Engineer: The target is a DUF4303 domain-containing protein, possibly just one domain of it: MLAGRALSAKSHLDTQTGWVIALSEPYSALLRLQLRHEDLSRWLAAPLPSPSRWSDWRCIAGPWRLGNGECLASSSDEALDELLIACQALLARYPDNRAALKAFLASAQAENIQVAAYDRTGTHFVAGSLTYSESLYDLIAFLAVARGAADFLKAGDHGVALVHDYLWAEEGERETVAAIALAGQGESGFLSSTDLDTAAAPFDALVEAMLEAEDDPAFQPRNQLDQL

The starting binder is a nanobody, numbered sequentially along its chain: QVQLVESGGGLVQAGGSLRLSCAASGRTSSLRAMGWFRQAPGKERESVAAIILREDLTHYADSVKGRFTISRDNSKNTVYLQMNSLKPEDTAVYYCAASKGLRIVRRSEIDYWGQGTQVTVSS

The two are predicted to dock like this:
């Protein structure tokens, strides 16, 4: 049985009542891949990667506290390994990346805030949800699935995985919690703060398009995973 | 254009309650989000509560979480702010805000403002 979930990124104390109020603010999680349709299909059918394949998870921004109370940014190797083992157990439920993405994007509340679509003209895939999760486990699970796609990118292909607060970040607060560049031959790495605006720009247009779509039961391009 | 009209402000004793209303009229079909800001004397206008209209997703400032509740009616043209357990530091002019985008908590991204309604909480 997995240990409990990582603590929320935000909390505060109401000093007038002595009551601790835990904040729950789900992040958006988005992925964009430039690749051929055939390579996308192979990735979707492929088994999931292990999160322990990468050692840079401390780069995820924010005041994350692990189950043992350590902050992620300064966590011991042992605490990080335990976190990654828990993330791997979450992923073990899924036979392939298609199944994982379908589960990540599922929402009981609103379907117009998720997407999974391939543009054959532009040869790019987008997937994500505006209200994905507040859980560090779920963020790593999404990013690990996304990073596995790099194995299916050819020379000149590329992608970006983004964990971002599109809804509730106030002016002056950090919006981007993680941004990972994907390149061919399985290469991936966290982007620096100076590269974030360039990496985020295609997602801004996508988010606007998602929000401007009207309900149309005869046209369901928002989640095409079963057709890809 | 959209017009926002607040009502329900007033004077209340600490620990009391008030309910603010904001009625939106005009070309409201373009609105994505509505919310409440407040401004105390000598302070900047700050976000208090927000709602994403279609999805009914809500957000609250830390200072009011657990005490204030934002809601809307079935017509989607009126939002409410139920303010409970009021404190003197809640004293401010409360403004209804509306946006064509999602980032309703960002003062700079607000498209429409109401005229404001005074809330005064006495000790």

How does it sit?

Analyst: In CDR2, binder I52 and H59 rest against target W168, while E55 and L57 meet target I113 and T131. In CDR3, L102 touches target L167 and L211, V105 lies against W168 and E170, and R106 forms a salt bridge with E175. All structures and outcomes here are computed, not measured.

Engineer: What does E to Q at binder position 55 do?

Analyst: It is predicted to strengthen binding. The glutamine keeps target I113 but leaves A110, and the pose shifts, bringing binder R54 against target D215. Shedding a negative charge may suit this acidic surface. This becomes the working design.

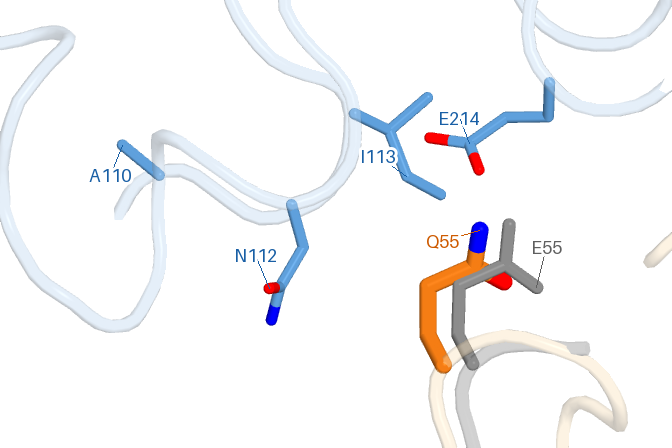
E to Q at 55 near target A110, N112, I113 and E214, with the old side chain gray, the new one orange and target residues blue. These views use one predicted model apiece and draw its polar contacts as dashes; a bond that most other predictions lack is treated as absent in the text.

Engineer: And T to P at 58, in CDR2?

Analyst: That candidate is less likely to bind, by the model, so threonine stays. It grazes target L23, S24 and W168, while proline grazes E25 and W168. Such faint contacts explain little; proline may constrain the backbone unfavorably.

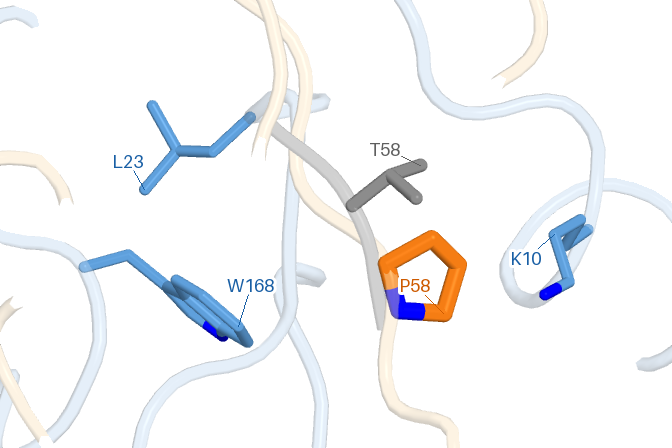
T to P at 58, with target K10, L23 and W168.

Engineer: What about L to Y at 102, in CDR3?

Analyst: Predicted binding strengthens, and the working design takes the tyrosine. It keeps leucine's contacts with target L167 and L211 and adds Y166 and V207, so the larger ring probably covers this hydrophobic patch better. Binder R54 also trades target D215 for a salt bridge with E212, and binder Q55 hydrogen-bonds to the backbone of target L211.

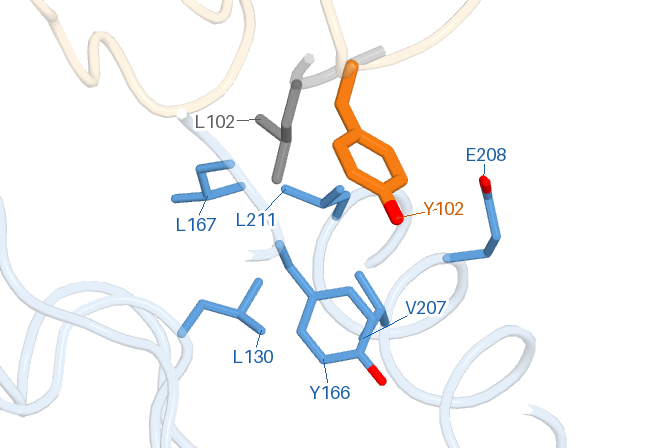
L to Y at 102, with target Y166, L167, V207 and L211.

Engineer: Suppose we combine R to H at 32, Q to I at 55, L to Y at 57 and R to Y at 107.

Analyst: The model makes binding far less likely, and the set is dropped. Beforehand, binder R32 pairs with target E208 and E212, Q55 bonds to the L211 backbone, L57 touches N112 and I113, and R107 brushes E171. Afterward there is no reliable placement, and no single substitution can be blamed.

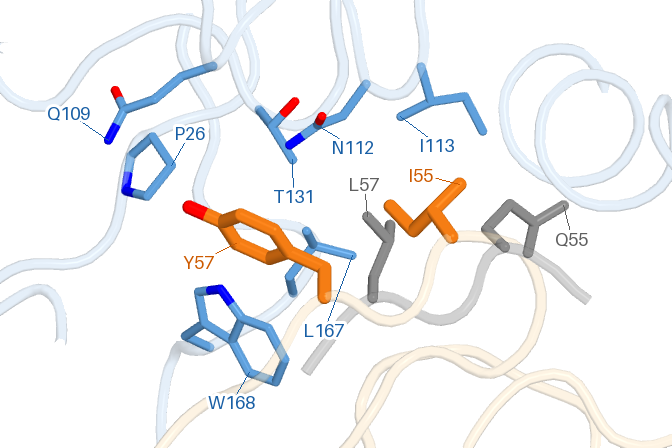
L to Y at 57 and Q to I at 55, with target N112, I113, T131 and W168.

Engineer: How does R to K at 32, in CDR1, fare?

Analyst: It is predicted to weaken binding, so arginine remains. Arginine's broad charged tip spans target E208 and E212, whereas lysine pairs only with E212. That difference need not be the cause, though.

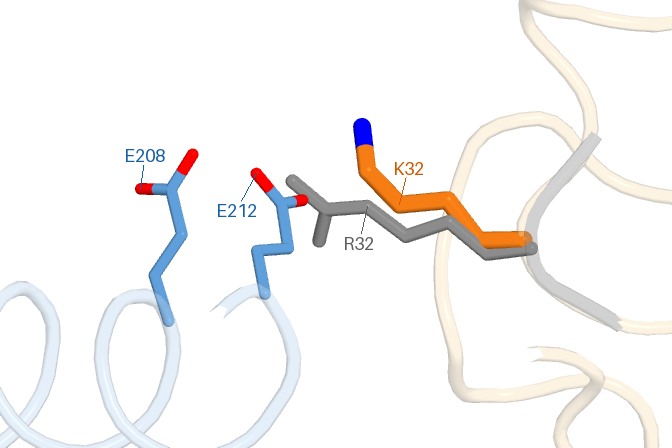
R to K at 32, with target E208 and E212.

Engineer: What about D to G at 56, H to W at 59, S to A at 99 and V to M at 105 together?

Analyst: This candidate is more likely to bind, by the model, and becomes the working design. Positions 56 and 99 make no lasting target contact before or after. Like their predecessors, binder W59 lies against target E25 and W168, and M105 against W168 and E170. Binder A50 now meets W168 and framework S47 hydrogen-bonds to E170, while R106 loses its hold on target E170 and the A169 backbone. Larger side chains may enclose W168 better, but the credit belongs to the group.

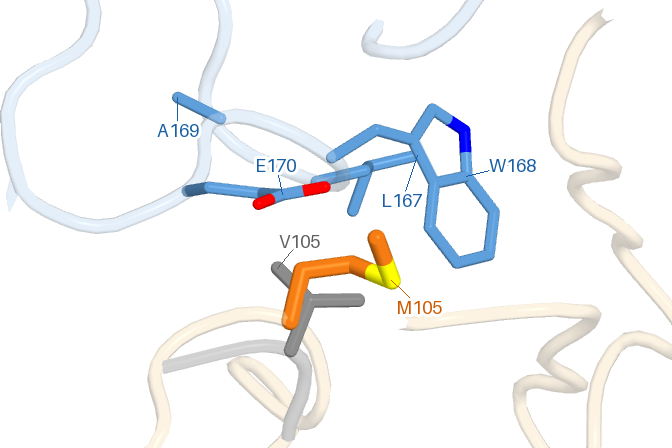
V to M at 105, with target L167, W168, A169 and E170.

Engineer: And R to Y at 103, in CDR3?

Analyst: Predicted binding weakens sharply, so arginine is kept. It only skims target Y166, whereas tyrosine presses against it and hydrogen-bonds to E208. Yet binder R32 loses target E208, L57 loses I113, and Y102 loses L167 while gaining a bond to E212. The new ring may unsettle its neighbors, and it also removes a positive charge near an acidic surface.

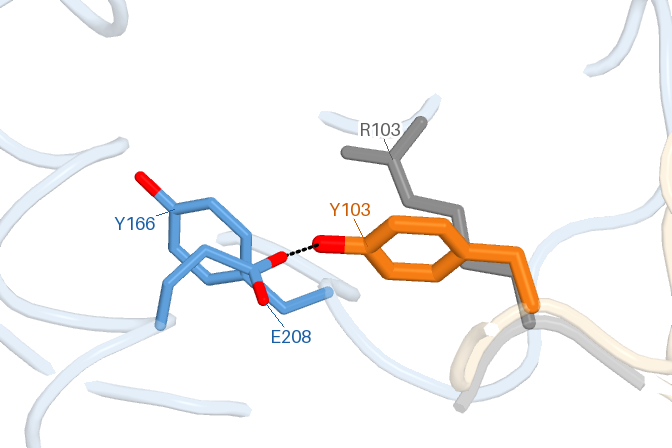
R to Y at 103, with target Y166 and E208.

Engineer: What happens with L to E at 57?

Analyst: Binding becomes far less likely, by the model, and leucine stays. It nestles against target I113 and T131, while the glutamate candidate cannot be placed with confidence. A charge is probably costly in that largely nonpolar spot.

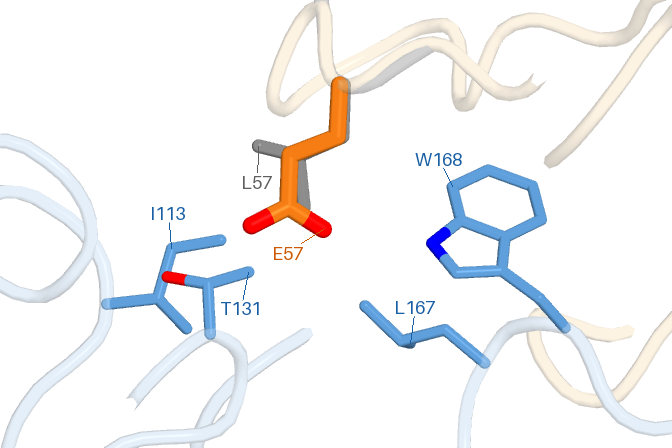
L to E at 57, overlaid on the earlier pose, with target I113, T131, L167 and W168.

Engineer: Consider R to I at 32, I to T at 52, L to I at 57 and S to I at 108.

Analyst: Together they are predicted to weaken binding greatly and are not kept. The original residues engage target E208 and E212, W168, I113 and T131, and E171, respectively. Threonine offers less nonpolar surface and isoleucine lacks serine's hydroxyl, but without a trustworthy pose the cause stays open.

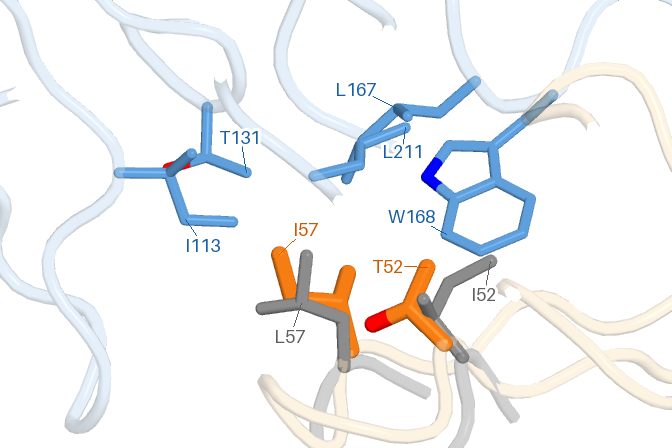
L to I at 57 and I to T at 52, with target I113, T131 and W168.

Engineer: How about R to K at 32 in the current working design?

Analyst: Again it is less likely to bind, by the model, and is set aside. Lysine holds target E212 but not E208. Binder Y102 slips off target L167 and V207, which new links from Y102 to E212 and from R54 to E214 apparently don't offset.

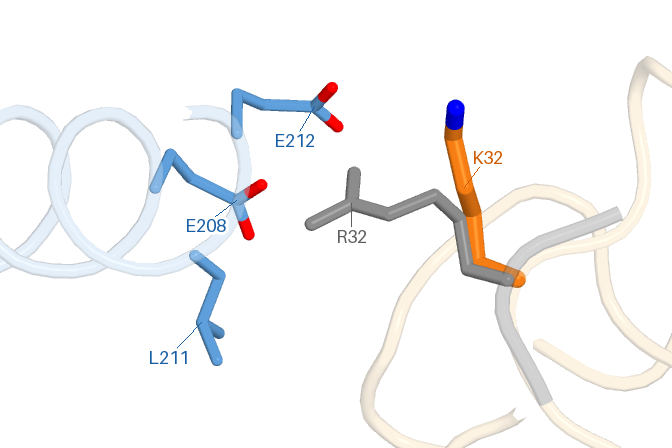
R to K at 32, with target E208, L211 and E212.

Engineer: What of L to Y at 57, W to H at 59, Y to L at 102 and R to I at 107?

Analyst: The prediction is much weaker binding, so none carries forward. Binder Y57 keeps target T131 but loses I113, and L102 loses Y166, V207 and E208. H59 retains tryptophan's partners and hydrogen-bonds to target E25, and I107 bonds through its backbone to E171, which arginine only brushes. Lost packing may outweigh those polar gains, though this candidate cannot separate the effects.

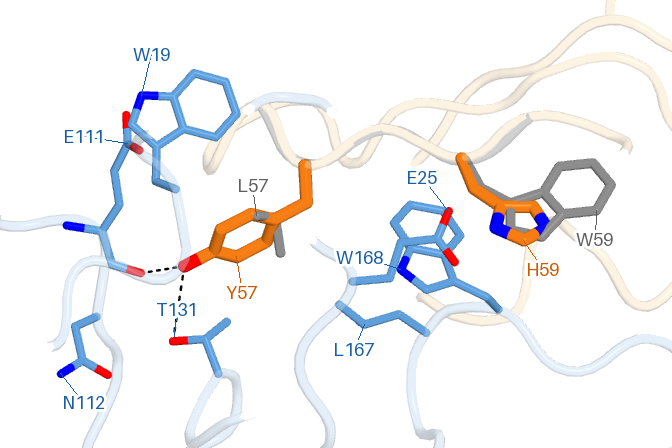
L to Y at 57 and W to H at 59, with the old binder overlaid on the new pose, near target E25, T131 and W168.

Engineer: And R to G at 32?

Analyst: Predicted binding is essentially unchanged, and the working design keeps arginine. Glycine gives up the salt bridges to target E208 and E212, while binder Q55 gains packing against target L211. Those bridges therefore look dispensable, and a lost bridge alone cannot explain the lysine results.

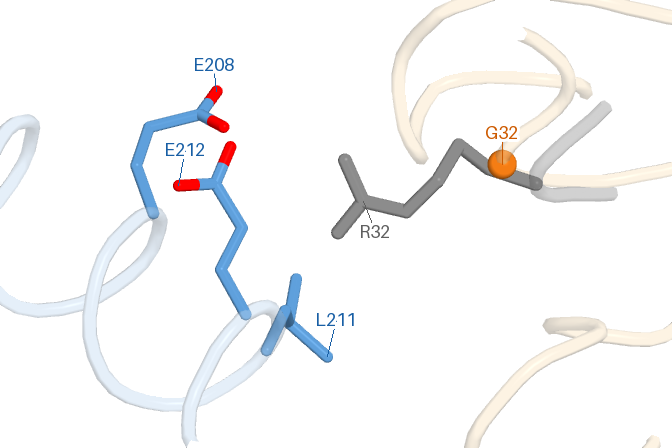
R to G at 32, with target E208, L211 and E212.

Engineer: What does Y to L at 102 do by itself?

Analyst: It is predicted to weaken binding greatly, so tyrosine stays. Leucine keeps target L167 and L211 but misses Y166, V207 and E208, and binder Q55 loses its bond to the L211 backbone. Binder R103 gains a salt bridge with target E175 and R106 touches E170, seemingly too little compensation. This substitution could by itself account for the decline in the combined candidate containing it.

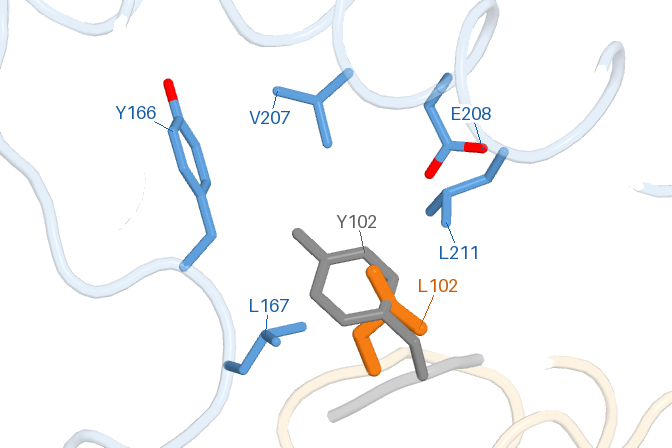
Y to L at 102, with target Y166, L167, V207, E208 and L211.

Engineer: And Y to E at 102?

Analyst: That candidate is far less likely to bind, by the model, and is discarded. No dependable pose emerges. Glutamate would put a negative charge where the ring covers hydrophobic residues, next to target E208, plausibly losing packing and adding repulsion.

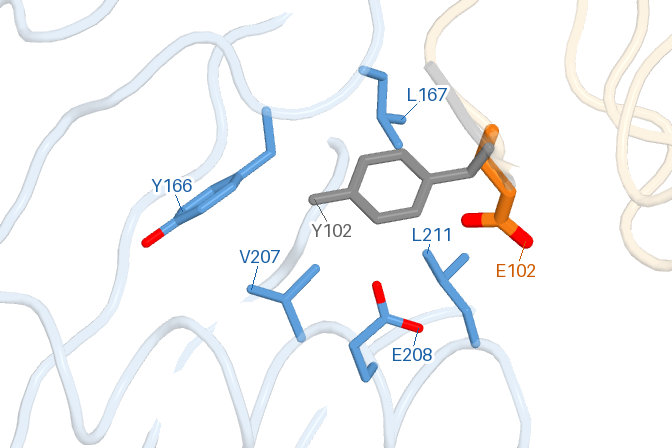
Y to E at 102, overlaid on the earlier pose, with target Y166, L167, V207, E208 and L211.

Engineer: Which design comes out best overall?

Analyst: The one carrying Q55, G56, W59, A99, Y102 and M105. It has a confidently modelled interface and is predicted to bind far better than the start: QVQLVESGGGLVQAGGSLRLSCAASGRTSSLRAMGWFRQAPGKERESVAAIILRQGLTWYADSVKGRFTISRDNSKNTVYLQMNSLKPEDTAVYYCAAAKGYRIMRRSEIDYWGQGTQVTVSS

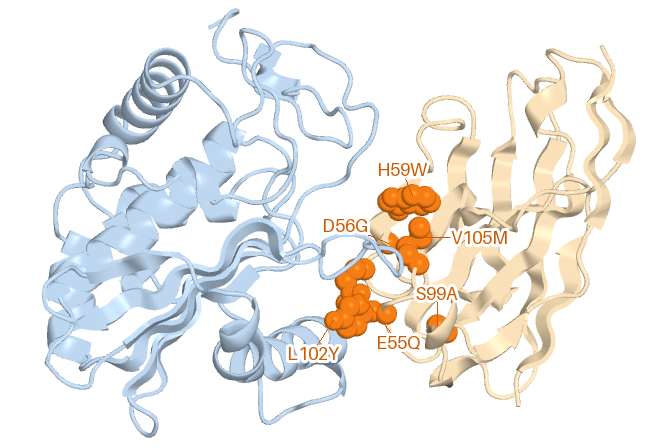
The final complex, with the target pale blue, the binder pale orange and side chains that differ from the start as orange spheres.

Engineer: So what does this target want from a binder?

Analyst: The predictions favor tyrosine at binder 102, spanning target Y166, L167, V207 and L211, and leucine at 57 against target I113 and T131. Binder A50, I52, W59 and M105 surround target W168 with nonpolar surface, though none is tested alone. Neutral glutamine is preferred to glutamate at 55. At the acidic rim, binder R54 and R106 pair with target D215 and E175, and S108 hydrogen-bonds to E171. Position 32 accepts arginine or glycine. The predictions argue against lysine there, proline at 58, tyrosine at 103, leucine at 102, and glutamate at either 57 or 102.